# Binder changes at a tyrosine-bearing helix of a DUF3846 protein

A tyrosine near the end of a helix marks this site on the target, a DUF3846 domain-containing protein from Actinomycetospora. The binder is a helical miniprotein of 63 residues. All structures and outcomes here are computed, not measured.

Target sequence: MVHPLIARPDYLTALWLPAEGGVTTVRLSLDADQRGDELAALVGGLLDVVRLDEHTDMWINDLGVWGWREPNVMATRVAGAHGMDLQPYHGPVVLTGGADARGDTVGLDDTTATMLASVAFYGATEGPIRPDEIDGHRFYEFDARRYRHGA

Starting binder: MKSIREKVLDLLEEIFEKFPEVRKYFIFIYKKVAKGEFTDEELEDVYEILESVKKDLEERRKQ

The two are predicted to dock like this:
């Protein structure tokens, strides 16, 4: 029986949703301490997590409402699609997969990233938050160019 | 002969029927496609992406 090591990438794929809008694919470290620093830099402050479902975590700035006056519309759409619709989210966010059995962060696969980006660009926000105009046809052409902390 | 727009709408309807849990991610794209808010070039790209999504969802269900 042959059981070759399956080559795994040396990064976790995630989506960065800047406070001003947009969806950027980013690569996070497999090392948990380094990844924590990367996530904190991407969200612009103290890190917190919102579990959207067993397959998706949304990493936020714990003090985002104090740092960003306007809601992050795309992050709020993603959260609302998962039932987290009681209030808007503020500041940049990062979307990852959920946690594995050991509690370690899992990266996004392509299908999940596509589904999250779709609702970020084209979804509606219920309640007082109105959908903004979206440049949705372009998000697959952008990579880490707008990512300032992991390049 | 179906247009690319009709192909995308049919594919989305198939995805929604087979995988109702993903409707929340794509329903607004469906509405925009139905309103003609995408070019044919964009629709070709959307179609390829949705076929890949459907294939992956079918693979997940087998596990």
């Amino acid at each position: 029986m042959v059981h070759p090591l399956i080559a795994r990438p040396d990064y976790l794929t995630a989506l960065w949703l800047p406070a001003e809008g947009g969806v950027t694919t980013v690569r996070l470290s497999l090392d948990a301490d380094q990844r924590g620093d990367e996530l904190a830099a991407l969200v612009g402050g103290l890190l917190d997590v919102v579990r959207l479902d067993e397959h998706t975590d949304m990493w936020i700035n714990d003090l985002g409402v104090w740092g960003w006056r306007e809601p992050n519309v795309m992050a709020t759409r993603v959260a609302g699609a998962h039932g987290m619709d009681l209030q808007p989210y503020h500041g940049p966010v990062v979307l990852t997969g959920g946690a594995d059995a050991r509690g370690d962060t899992v990266g996004l696969d392509d299908t999940t990233a596509t589904m999250l980006a779709s609702v970020a660009f084209y979804g509606a926000t219920e309640g007082p938050i109105r959908p903004d105009e979206i440049d949705g046809h372009r998000f697959y052409e952008f990579d880490a160019r707008r990512y300032r902390h992991g390049a | 002969m179906k247009s690319i727009r009709e192909k995308v709408l049919d594919l989305l309807e198939e995805i929604f029927e087979k995988f109702p849990e993903v409707r929340k991610y794509f329903i607004f794209i469906y509405k925009k496609v139905a309103k003609g808010e995408f070019t044919d070039e964009e629709l070709e790209d959307v179609y390829e992406i949705l076929e890949s999504v459907k294939k992956d969802l079918e693979e997940r269900r087998k596990q």

Each mutant is made from, and compared with, the best design so far.

## Lys24→Glu + Tyr25→Pro

In binder helix 2, Lys24 grazes the target, while Tyr25 hydrogen-bonds to target His82 and Ser118 and rests against Met115 and Val119. Are these changes likely to harm binding?

Result: Yes, likely very harmful. No reliable pose emerges. Proline may disrupt the helix, but the two effects cannot be separated.

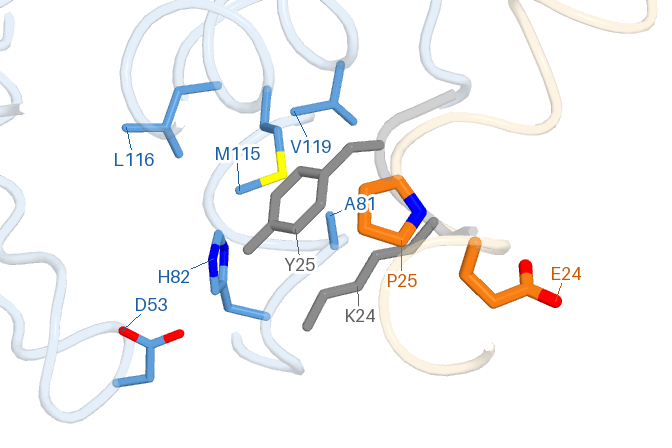
Lys24→Glu + Tyr25→Pro on the earlier pose, with old side chains gray, new ones orange and target residues, including Asp53, His82 and Met115, blue. Each close-up shows one of several predicted models, with close polar atoms joined by dashes; the text counts only contacts that most of the models share.

## Phe26→Tyr

Phe26, in binder helix 2, lies against target Met115 and Ser118. After this change, does the binder hold on more or less avidly?

Result: Less avidly, the prediction suggests. Tyrosine keeps both contacts, but the binder shifts and its Phe28 and Lys32 leave target Tyr122, perhaps to accommodate the hydroxyl.

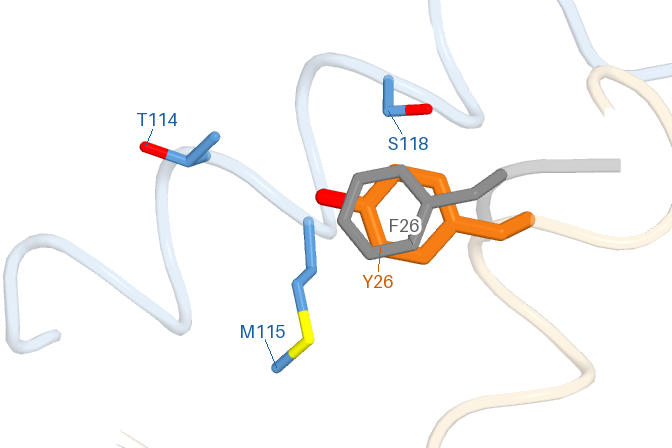
Phe26→Tyr beside target Thr114, Met115 and Ser118.

## Phe16→Met

Phe16, in binder helix 1, has no lasting target contact. With methionine here, does the binder become less sticky?

Result: No, it is predicted to become stickier, and the change is kept. Met16 also stays off the target, while binder Ile27 gains target Ile134 and binder Phe26 loses Ser118. The benefit may come indirectly, through internal packing.

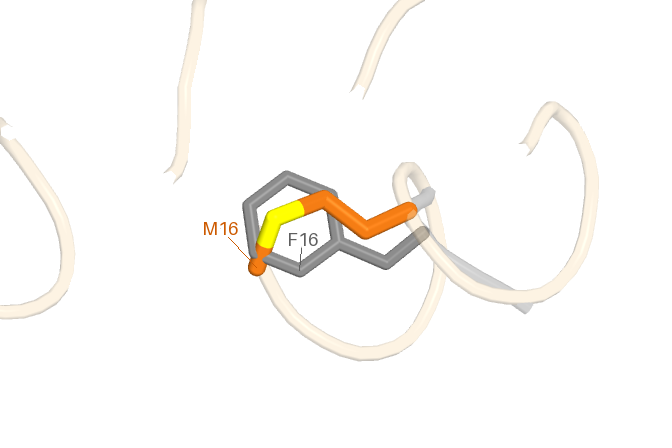
Phe16→Met overlaid on the new pose, with no target residue close enough to draw.

## Tyr25→Leu

Binder Tyr25 still hydrogen-bonds to target His82 and Ser118 and touches Met115. Does leucine push affinity up or down?

Result: Sharply down, as modelled, with no dependable pose. Leucine lacks the ring and hydroxyl that probably suit His82 in this arrangement.

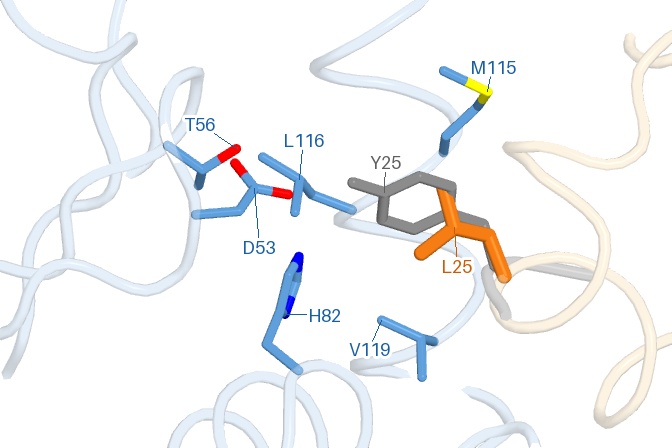
Tyr25→Leu on the earlier pose, near target His82, Met115 and Val119.

## Leu57→Thr

Leu57, in binder helix 3, touches target Thr111. What is the expected outcome of threonine here?

Result: Binding is likely much impaired, and the binder finds no convincing placement. Shorter, more polar threonine may weaken both the packing and the helix.

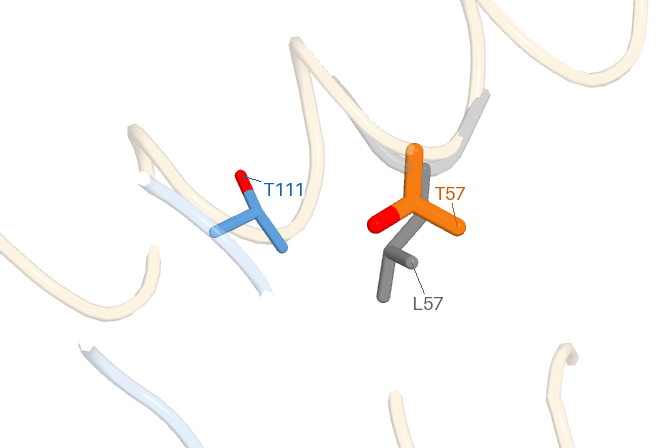
Leu57→Thr on the earlier pose, beside target Thr111.

## Phe38→Met

Phe38 reaches from a binder loop to target Tyr122. Is methionine likely to harm binding?

Result: Yes, likely harmful. Met38 still meets Tyr122, but binder Phe28 loses target Ala124. A flexible chain may support the tyrosine less well than a ring does.

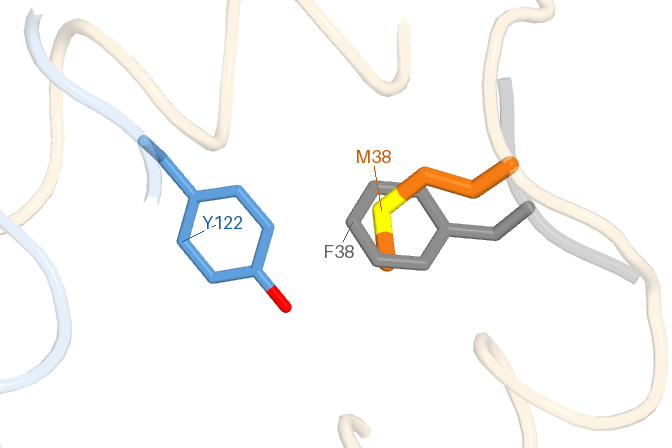
Phe38→Met beside target Tyr122.

## Ile29→Trp

Ile29, in binder helix 2, also rests on target Tyr122. With tryptophan, is binding more or less avid?

Result: Far less avid, by prediction. Trp29 touches both Ser118 and Tyr122 of the target, while binder Phe28 loses target Ile134. The large ring may crowd the interface despite adding contact.

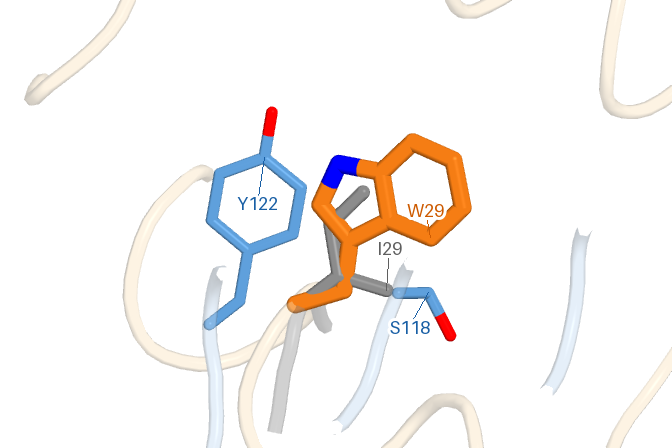
Ile29→Trp beside target Ser118 and Tyr122.

## Asp56→His

Asp56, in binder helix 3, hydrogen-bonds to target Thr111 and sits near the like-charged Asp109. Does histidine make the binder less sticky?

Result: Yes, much less sticky in the model, with no reliable pose. Losing aspartate's fit against Thr111 may outweigh any relief from repulsion.

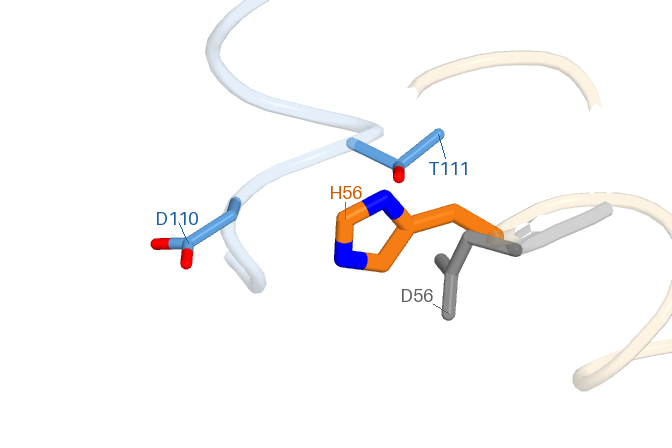
Asp56→His on the earlier pose, near target Asp110 and Thr111.

## Phe26→Thr + Phe28→Ile

In binder helix 2, Phe26 touches target Met115, and Phe28 spans target Tyr122, Gly123, Ala124, Ile129 and Ile134. Does this pair move affinity up or down?

Result: Predicted affinity goes far down, and no pose is trustworthy. Removing two rings probably costs hydrophobic packing, though neither change is tested alone.

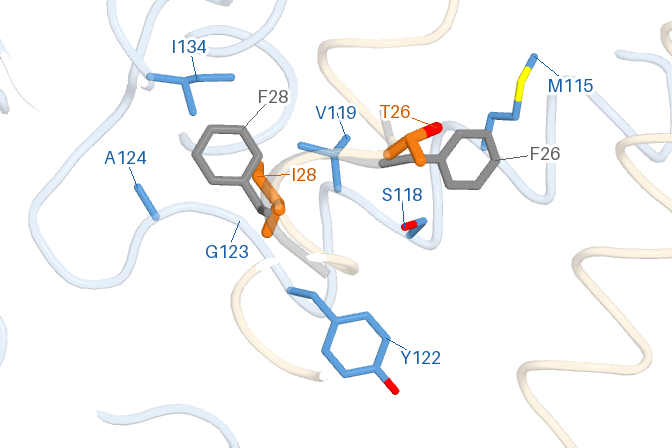
Phe26→Thr + Phe28→Ile on the earlier pose, near target Met115, Tyr122 and Ile134.

## Val22→Trp

Val22, in binder helix 2, sits against target Met115. How is the tryptophan mutant expected to compare?

Result: Binding is likely severely impaired. No clear pose emerges, possibly because the space beside Met115 cannot take so large a side chain.

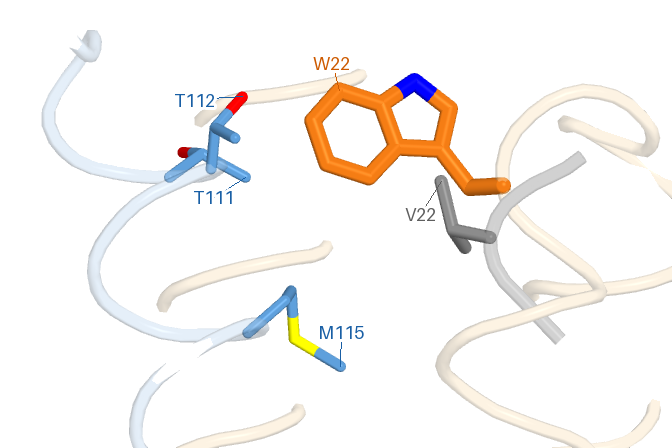
Val22→Trp near target Thr111, Thr112 and Met115.

## Lys32→Arg

Lys32, in binder helix 2, leans on target Tyr122. Is arginine likely to be harmful to binding?

Result: No, likely beneficial, and it is carried forward. Arg32 hydrogen-bonds to the backbone of target Tyr122 and Gly123 and touches Ala124. The pose shifts, bringing binder Val46 onto Tyr122 and costing binder Tyr25 its hydrogen bonds. The guanidinium group's bonds plausibly outweigh that loss and the nearby positive charge of target Arg77.

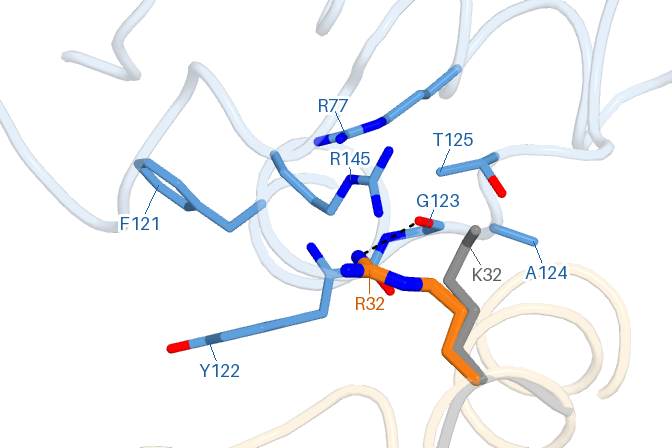
Lys32→Arg overlaid on the new pose, near target Arg77, Tyr122, Gly123 and Ala124.

## Lys31→Gly

Lys31, in binder helix 2, forms a salt bridge with target Glu126. After this change, does the binder bind more or less avidly?

Result: More avidly, the model suggests, so glycine stays. The bridge disappears, the binder repositions, and Gly31 only brushes target Tyr147. These contacts do not explain the gain.

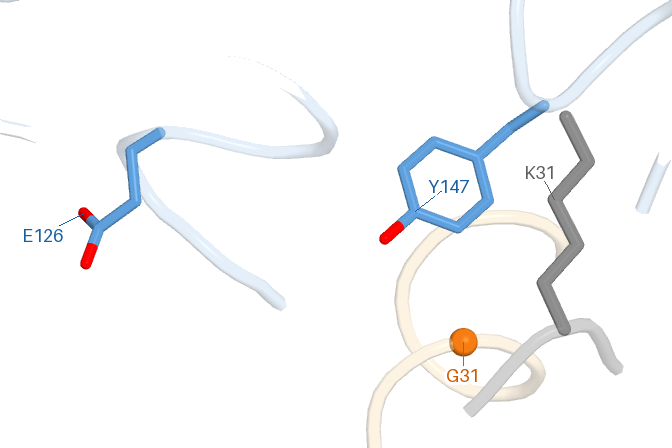
Lys31→Gly near target Glu126 and Tyr147.

## Ile29→Val + Asp56→Glu

Binder Ile29 now contacts target Ser118 and Tyr122, and binder Asp56 touches target Thr111. Does this pair leave the binder less sticky?

Result: Yes, it is computed to be far less sticky, with no settled pose. One side chain loses a carbon and the other gains one, so size may matter at either position.

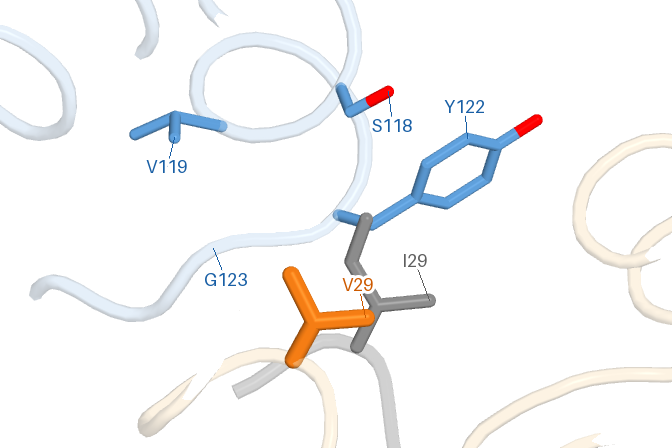
Ile29→Val near target Ser118, Val119, Tyr122 and Gly123.

## Ile27→Leu + Asp56→Leu

Ile27, in binder helix 2, now has no consistent target contact, while binder Asp56 meets target Thr111. Do the leucines push affinity up or down?

Result: Steeply down, in the prediction. Yet Leu27 reaches target Ile129 and Phe142, and Leu56 touches target Thr111 and Thr114. Added contacts do not explain the drop; losing aspartate might, but that change is not isolated.

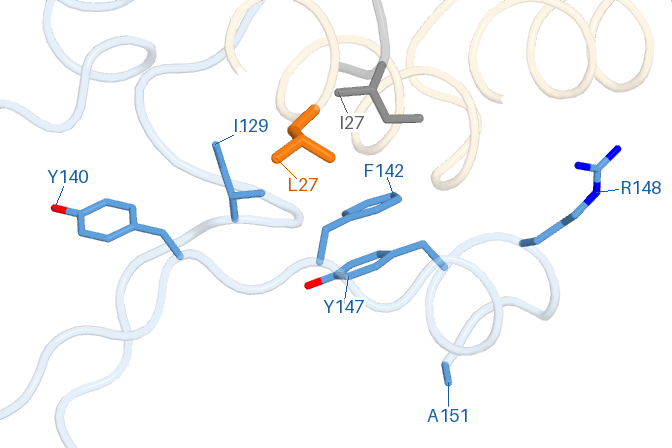
Ile27→Leu near target Ile129, Tyr140 and Phe142.

## Val46→Ile + Ser52→Thr

In binder helix 3, Val46 touches target Tyr122, while Ser52 has no regular target partner. What binding outcome is expected?

Result: Likely improved, and both changes are kept. Ile46 still meets Tyr122, and Thr52 stays off the interface. Isoleucine may fill the space by the ring better, although either change could be responsible.

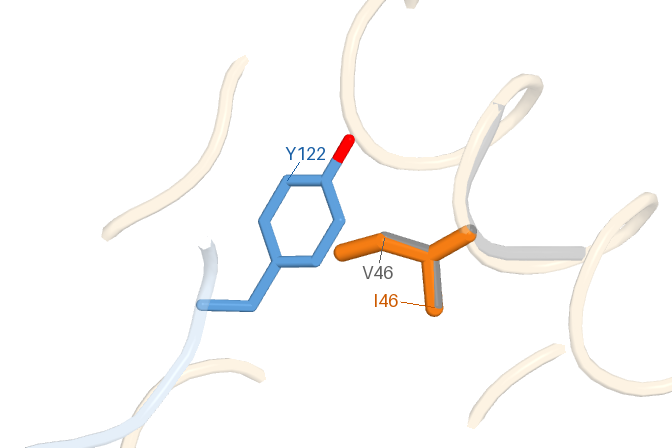
Val46→Ile overlaid on the new pose, beside target Tyr122.

## Arg32→Ala

Binder Arg32 hydrogen-bonds to the backbone of target Tyr122 and Gly123, close to positively charged Arg77. Is alanine likely to harm binding?

Result: Yes, likely very harmful. Ala32 merely skims target Tyr122 and Thr125, and the binder shifts. New contacts elsewhere do not compensate, suggesting that the backbone hydrogen bonds anchor this pose.

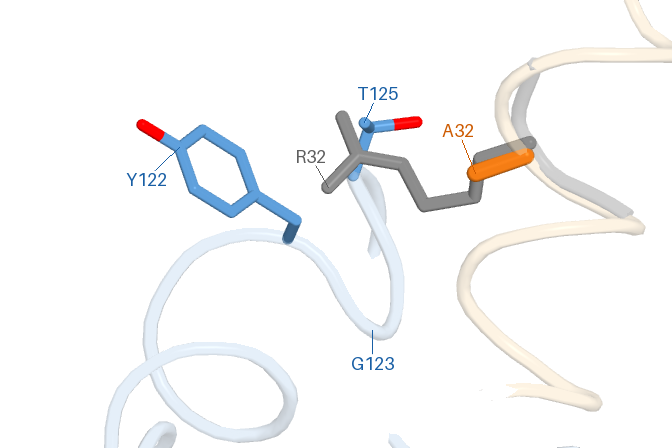
Arg32→Ala overlaid on the new pose, near target Tyr122, Gly123 and Thr125.

## The design and its target

The best design overall carries Phe16→Met + Lys31→Gly + Lys32→Arg + Val46→Ile + Ser52→Thr. It is predicted to bind far better than the start, with a confidently modelled interface.

Final binder: MKSIREKVLDLLEEIMEKFPEVRKYFIFIYGRVAKGEFTDEELEDIYEILETVKKDLEERRKQ

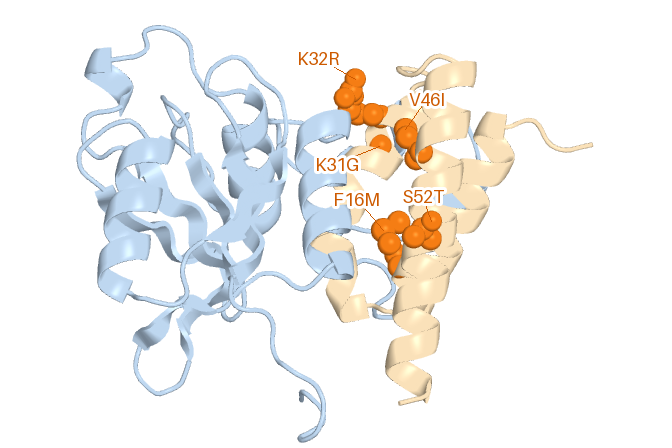
The whole final complex, with the target pale blue, the binder pale orange and the changed side chains as orange spheres.

The predictions favor a closely fitted hydrophobic surface along the target helix. Around target Tyr122, that means binder Ile29, aromatic Phe38 and aliphatic Ile46, with Arg32 bonding to the target backbone. Around target Met115, it means a compact binder Val22 and the rings of Tyr25 and Phe26. At target Thr111, binder Leu57 and Asp56 are preferred: every mutant replacing either fares far worse, though some carry a second change.

Salt bridges flank the final interface, from binder Lys24 to target Asp53 and from binder Arg60 to target Asp109, but neither is tested alone. Binder Met16 and Gly31 are favored despite little or no target contact.

The predictions disfavor tryptophan at binder positions 22 and 29, a ring hydroxyl at 26, loss of the aromatic ring at 25 or 38, and trimming Arg32 to alanine.